# Side-chain preferences of a nanobody modelled against a Bacillota spore protein

The target is a spore protein from Bacillota, or possibly one domain of it.

Target sequence: MPKPDDRSDNVEKLQDMLQDTEQNIRESQDYLRAHGDEISAKEKQDIEEKNQRREESIDGFRAEIQDEASQ

Starting nanobody (VHH) sequence: EVQLVESGGGLVQPGRSLTLSCAASGFPVGLFAMGWYRQAPGKQRELVAAIEFENLKYADSVKGRFTISRDNAKNSIYLQMNSLRPEDTALYYCARLLSIYYTDDVDYWGQGTQVTVSS

Folding the sequences together gives this model.
Amino acid sequence: MPKPDDRSDNVEKLQDMLQDTEQNIRESQDYLRAHGDEISAKEKQDIEEKNQRREESIDGFRAEIQDEASQ
Amino acid sequence: EVQLVESGGGLVQPGRSLTLSCAASGFPVGLFAMGWYRQAPGKQRELVAAIEFENLKYADSVKGRFTISRDNAKNSIYLQMNSLRPEDTALYYCARLLSIYYTDDVDYWGQGTQVTVSS
């Protein structure tokens, strides 16, 4: 598949996305610690499942960064 | 039960402004990626704006004219639409999406609110 010539932009963009996603996980965990008793078990599970998907996104960003760096 | 309820649509003249609102229930909007999408007749649905924590994304066609915002106390998101054009005419949907970086993967849709920009 042809790719744009902006490979340095791709790594920098991926690093920003990874950093943003890590921050979103931390802020969501902080919310659960501060407000966990105020929300239903179903809402808590929904938030935890979103964070799991955010972790999966981070793994994907890291793998793509690794691939770009090795080339 | 997750619900997204849009409001604020209507018929307006070009150059005018509207504010769309989306009231969410069943989850806290401040912890999820939320967005506004629109679908004009005969066109594919497209992202207009999205917000996830402090990260924002706008379609190029609305940058500088539309502003997405969030009010966690009211569990709502908003779309301020300024300098409206006839090509902004569409059914506008509130959505919860997977992430601001995966805007084609939507968890929940609202029913939509119509915006018509016409002389």
């Amino acid at each position: 598949m042809p790719k744009p010539d902006d490979r340095s932009d791709n790594v920098e963009k991926l690093q920003d996305m990874l950093q943003d996603t890590e921050q979103n996980i931390r802020e969501s965990q902080d919310y659960l610690r501060a407000h966990g008793d105020e929300i239903s078990a179903k809402e808590k599970q929904d938030i935890e499942e979103k964070n799991q998907r955010r972790e999966e996104s981070i793994d994907g960003f890291r793998a793509e960064i690794q691939d770009e760096a090795s080339q | 039960e997750v619900q997204l309820v849009e409001s604020g649509g209507g018929l307006v003249q070009p150059g005018r402004s509207l504010t769309l609102s989306c009231a969410a229930s069943g989850f806290p909007v401040g912890l999820f990626a939320m967005g506004w999408y629109r679908q004009a007749p005969g066109k594919q649905r497209e992202l207009v704006a999205a917000i996830e924590f402090e990260n924002l994304k706008y379609a190029d066609s609305v940058k500088g004219r539309f502003t997405i915002s969030r009010d966690n106390a009211k569990n709502s998101i908003y779309l301020q639409m300024n300098s409206l054009r006839p090509e902004d005419t569409a059914l506008y949907y509130c959505a919860r999406l997977l992430s601001i970086y995966y805007t084609d993967d939507v968890d929940y849709w609202g029913q939509g609110t119509q915006v018509t920009v016409s002389s």

The site is helical and mixes nonpolar target residues (M17, Y31, I47, F61) with acidic (D16, D20, E27, D46) and basic ones (K50, R53, R54). The binder meets it through CDR1, CDR2 and CDR3. Numbering is sequential along each chain and follows no antibody scheme.

All structures and binding effects described here are computed, not measured. Each step mutates the baseline, the best design so far, and is compared with it.

## Step 1. L31G and E54R

Binder L31, in CDR1, rests against target Y31 and I47 and makes a backbone hydrogen bond to target R54. Binder E54, in CDR2, has no stable contact. When binding is modelled for the L31G/E54R variant, the result is a loss, and the baseline stands.

No reliable pose emerges. Glycine may remove useful packing and loosen the loop, although this step cannot separate the mutations.

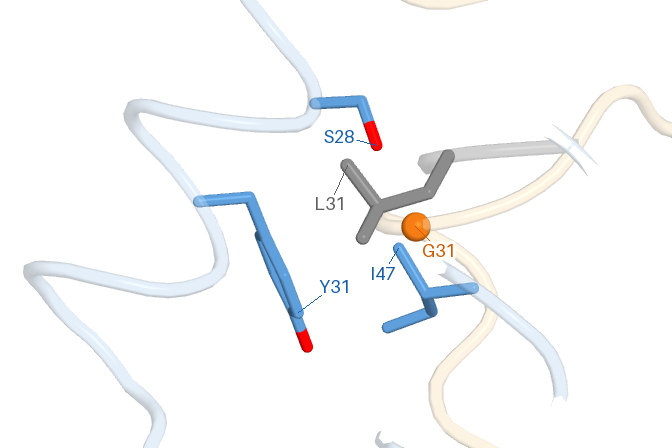
L31G beside target S28, Y31 and I47, with the old side chain gray, the new one orange and target residues blue. These views use one predicted model apiece and draw its polar contacts as dashes; only those that persist from model to model count as bonds in the text.

## Step 2. E52Y

Binder E52, in CDR2, lies against target N24 and forms a salt bridge with target R54. The E52Y variant shows a large loss in predicted affinity and is set aside.

The model cannot place it with confidence. Tyrosine is neutral and bulky, so it probably forfeits the charge pair and may crowd its neighbours.

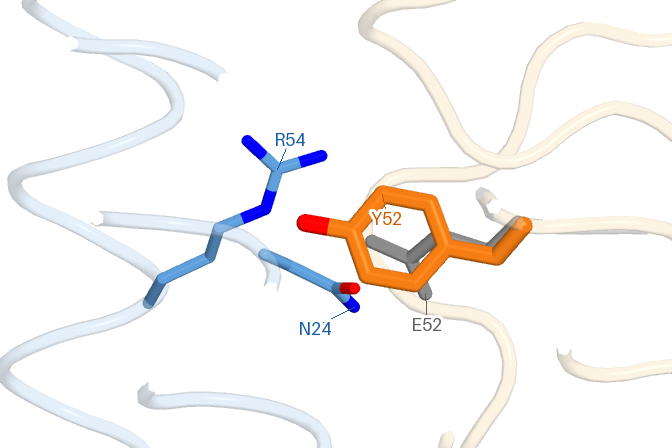
E52Y laid onto the earlier design's pose, with target N24 and R54.

## Step 3. L31F

An aromatic ring replaces the binder leucine that touches target Y31 and I47. According to the model, L31F likely diminishes binding, so leucine stays.

The bound geometry is uncertain. Since phenylalanine is also hydrophobic, the difficulty may lie in fitting a broad, rigid ring against this patch.

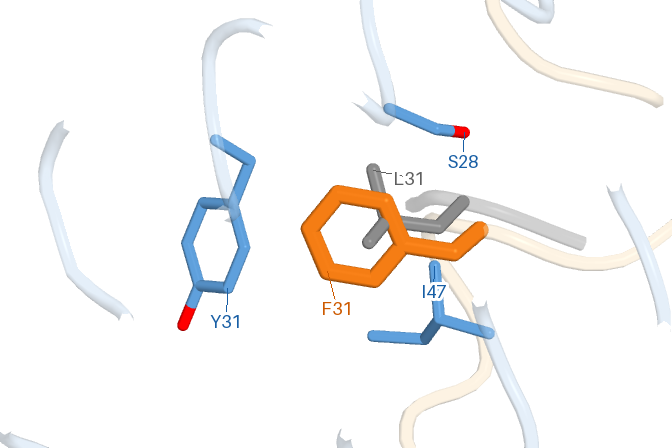
L31F with target S28, Y31 and I47.

## Step 4. Y101D

Binder Y101, in CDR3, contacts target M17, D20 and F61 and hydrogen-bonds to D20. Introducing Y101D is predicted to lower binding sharply, and the baseline is unchanged.

No dependable complex is obtained. Aspartate lacks a ring to cover the nonpolar residues, and its charge would plausibly repel target D20.

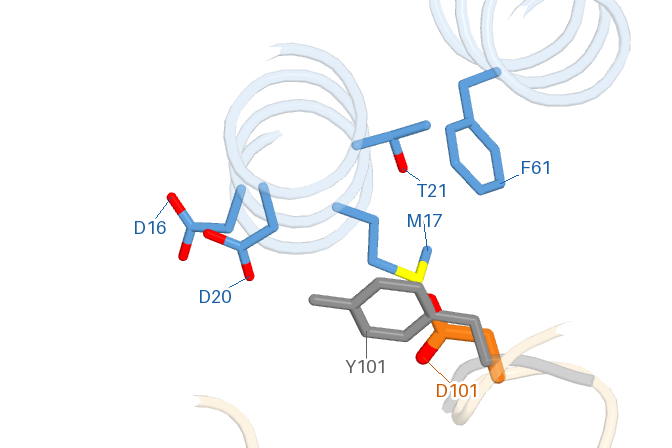
Y101D with target D16, M17, D20, T21 and F61.

## Step 5. Y102H

The next binder residue, Y102, leans on target F61. Y102H appears inconsequential for predicted binding and is not adopted.

Histidine only grazes target S57 and F61. The reduced contact carries little cost, which suggests that packing here contributes little.

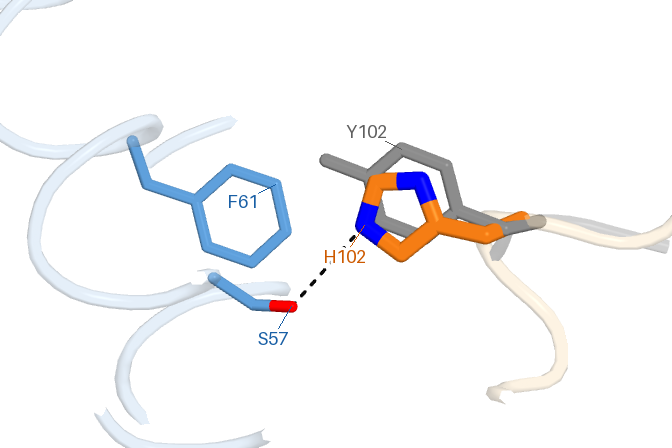
Y102H with target S57 and F61.

## Step 6. N55K

Binder N55, in CDR2, makes only marginal contact with target D20 and N24. Modelling the N55K variant gives a large gain in binding, and it becomes the baseline.

Lysine settles against target D20, while binder E52 loses its packing with target N24. The longer, positive side chain probably suits this acidic stretch of helix, although it forms no salt bridge in this structure.

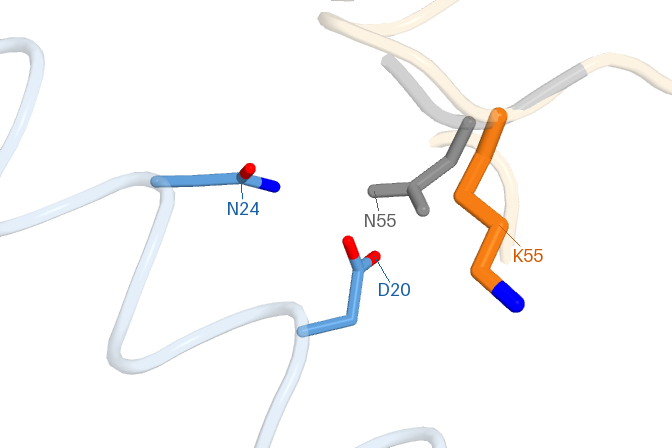
N55K with target D20 and N24.

## Step 7. F53L

Binder F53, in CDR2, sits against target N24 and E27. With F53L, predicted affinity falls steeply, so phenylalanine is retained.

Leucine contacts target Q23 and N24. Binder L31 gains contact with target E27 and S28, and binder E52 gains a hydrogen bond to target N24, but binder F32 leaves target D46. The ring may help seat both CDR1 and CDR2, a role that the added contacts apparently cannot replace.

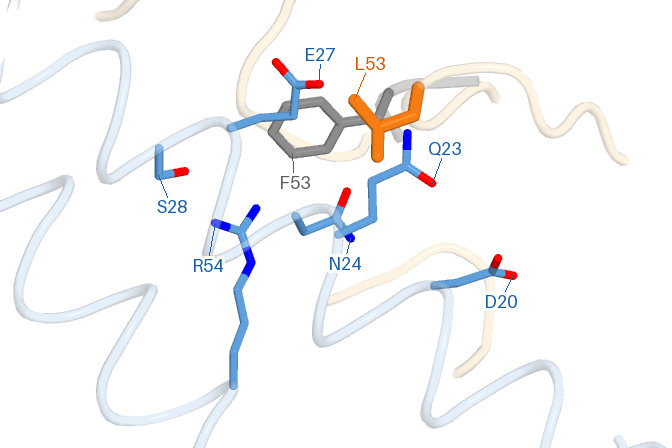
F53L with target Q23, N24, E27 and S28.

## Step 8. L97I and Y102H

In CDR3, binder L97 makes a backbone hydrogen bond to target K50, and binder Y102 touches target F61. Introducing L97I with Y102H is expected to leave binding about the same, and neither is carried forward.

Isoleucine keeps the hydrogen bond, and histidine rests on target F61. A bond made through the backbone can plausibly survive such a conservative side-chain exchange.

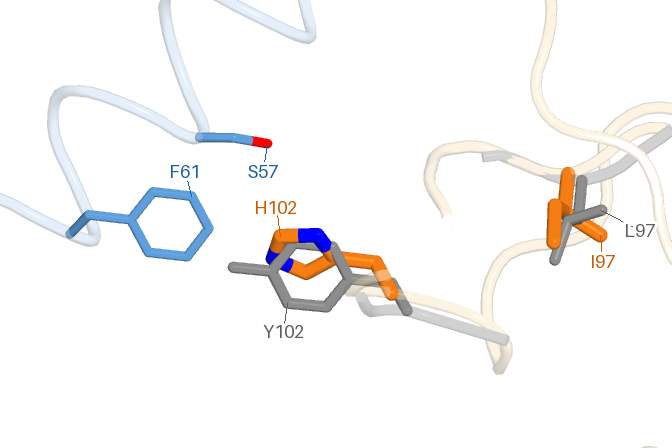
Y102H and L97I, with target S57 and F61.

## Step 9. L98V

Binder L98, in CDR3, lies against target R53 and makes a backbone hydrogen bond to target K50. L98V appears detrimental to computed binding and is dropped.

Valine preserves the backbone bond but loses the contact with target R53, and the salt bridge from binder D107 to target K50 also disappears. Leucine's extra reach probably supports both the packing and the nearby charge pair.

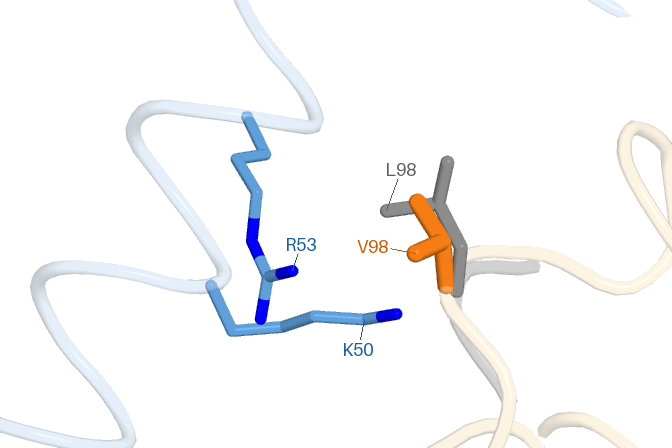
L98V with target K50 and R53.

## Step 10. D107E

In the current baseline, binder D107 of CDR3 forms salt bridges with target K50 and R53. The D107E variant is assessed for binding, and the predicted result is a gain. It becomes the baseline.

Glutamate has the same partners, so the contacts alone do not explain the difference. Its additional methylene may let the charges meet with less strain.

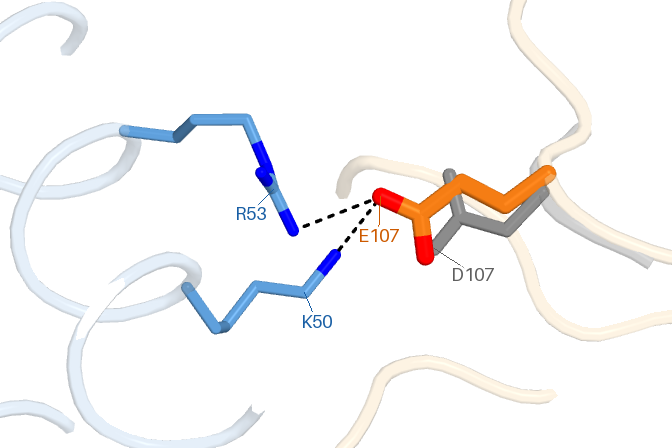
D107E with target K50 and R53.

## Step 11. P28I

Binder P28, in CDR1, touches target Y31, E43 and I47. The P28I variant is level with the baseline in predicted affinity, and proline stays.

Isoleucine contacts target Y31 and I39. Near the target's N-terminus, binder Y101 gains a backbone-to-backbone hydrogen bond with target D5, and binder Y102 meets target P2 and K3. These additions bring no evident net benefit, perhaps because the terminus is mobile.

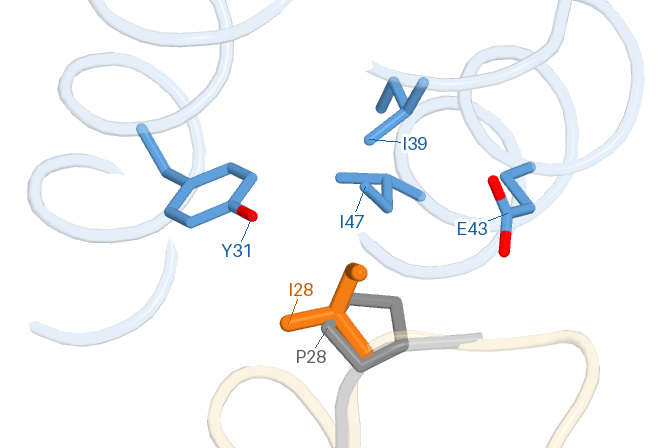
P28I with target Y31, I39, E43 and I47.

## Step 12. G26H and Y101R

Binder G26, in CDR1, just brushes target E43, while binder Y101 contacts target M17 and hydrogen-bonds to target D20. The model indicates that G26H with Y101R likely diminishes binding greatly, and both are discarded.

Histidine remains at the fringe of target E43. Arginine lies against target M17 and F61 without the hydrogen bond, and binder Y102 loses contact with F61. Binder L31 and F53 gain packing with target S28 and R54, respectively, and binder K55 forms a salt bridge with target D20. Losing tyrosine is the likelier cause of the decline, though it is not isolated here.

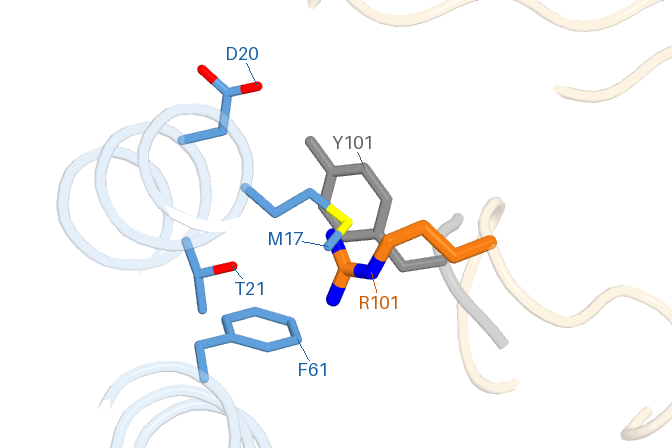
Y101R with target M17, D20, T21 and F61.

## Step 13. Y101L

Leucine replaces the binder tyrosine that spans target M17 and D20. Introducing Y101L is predicted to lower binding substantially, so the baseline holds.

The variant has no well-defined pose. Hydrophobicity alone seems insufficient: together with the aspartate and arginine variants, this points to a need for tyrosine's combination of ring and hydroxyl.

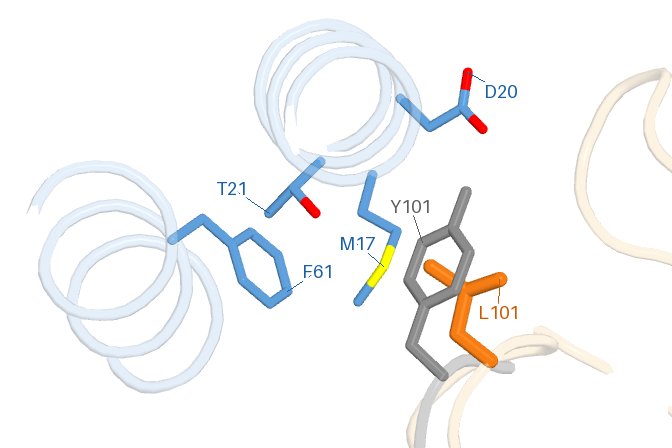
Y101L with target M17, D20, T21 and F61.

## Step 14. L31V and E54G

Binder L31 contacts target Y31 and I47, with a backbone hydrogen bond to target R54, while binder E54 scarcely reaches target Q23. L31V with E54G appears neutral for modelled binding, and neither is kept.

Valine preserves leucine's interactions, glycine makes no lasting contact, and binder F53 picks up target S28. A smaller aliphatic group seems adequate at position 31, and the glutamate probably contributes little.

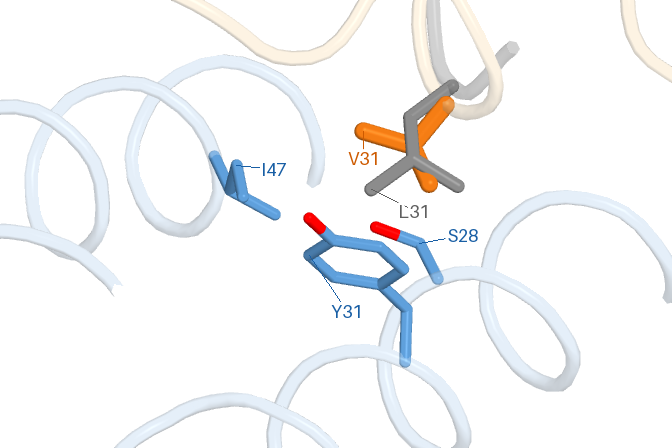
L31V with target S28, Y31 and I47.

## Step 15. E54R and Y102W

Binder E54 sits at the edge of target Q23, and binder Y102 rests on target F61. Binding computed for the E54R/Y102W variant shows a gain, and both mutations enter the baseline.

The new arginine forms salt bridges with target D20 and E27, lies along Q23 and hydrogen-bonds to N24. Tryptophan covers target S57 and F61. Binder K55 gains a salt bridge with target D16 and binder L31 reaches target S28, while binder L97 loses its backbone bond to target K50.

Charge complementarity is a plausible explanation, but neither mutation is tested alone. Because E54R also appears in step 1, the predicted loss there more likely reflects L31G.

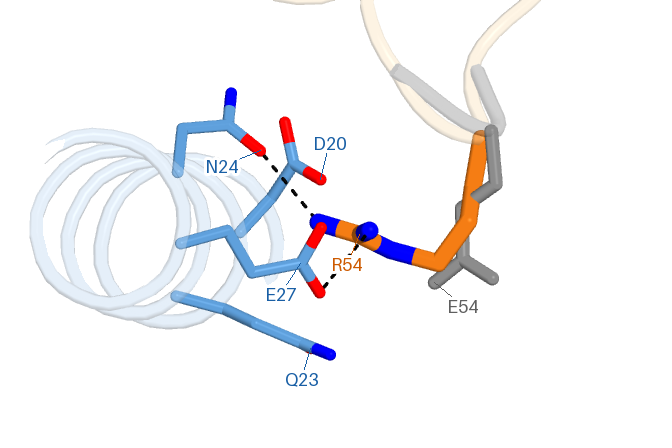
E54R with target D20, Q23, N24 and E27.

## Step 16. L31M and W102Q

Binder L31 now touches target S28, Y31 and I47 and retains its backbone bond to target R54. Binder W102 lies over target S57 and F61. By the model's account, L31M with W102Q likely has little effect on binding, and the baseline remains.

Methionine reproduces leucine's contacts, whereas glutamine only skims target S57. Unless the mutations offset each other, the large ring is dispensable, which hints that arginine matters more in step 15.

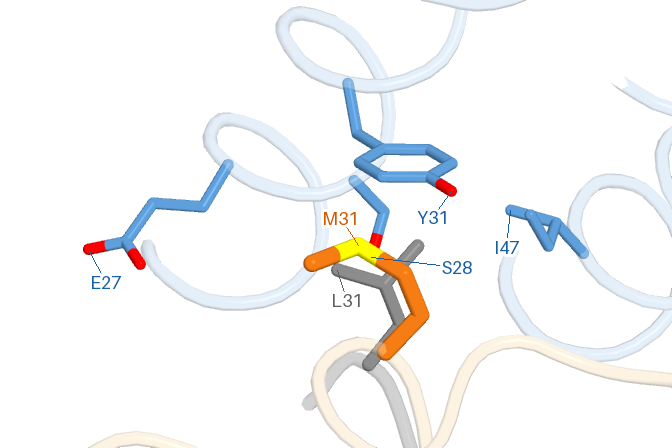
L31M with target E27, S28, Y31 and I47.

## The final design and what the target favors

The best design is that of step 15, carrying E54R, N55K, Y102W and D107E. Its predicted binding is far better than that of the start, and its interface is modelled with confidence.

Final sequence: EVQLVESGGGLVQPGRSLTLSCAASGFPVGLFAMGWYRQAPGKQRELVAAIEFRKLKYADSVKGRFTISRDNAKNSIYLQMNSLRPEDTALYYCARLLSIYWTDDVEYWGQGTQVTVSS

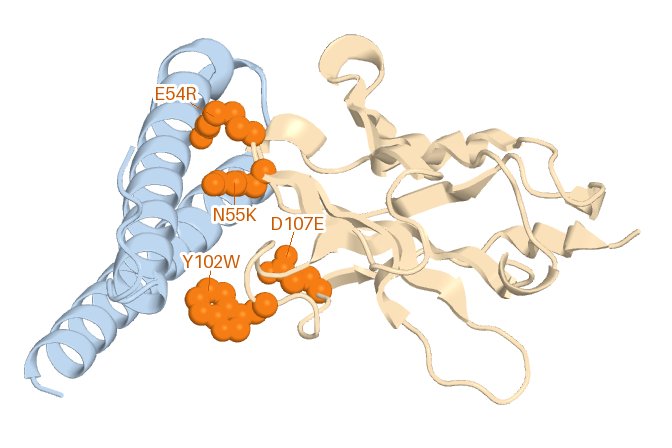
The whole final complex, with the target pale blue, the binder pale orange and side chains that differ from the start as orange spheres.

In CDR2, the predictions favor long, positive side chains at binder positions 54 and 55, facing target D16, D20 and E27, with the clearest evidence for K55. Beside them, they favor the ring of F53 and an acidic E52 paired with target R54.

In CDR3, they favor tyrosine at 101 against target M17 and D20, leucine over valine at 98, and glutamate over aspartate at 107, opposite target K50. In CDR1, position 31 suits a nonaromatic hydrophobic residue against target Y31 and I47. Binder F32 and R96 also engage the target around D46 but are never varied, while positions 28, 97 and 102 tolerate the substitutions tried.

The changes to avoid, according to the predictions, are replacing binder E52, F53 or Y101, shortening L98, and placing phenylalanine or, probably, glycine at position 31.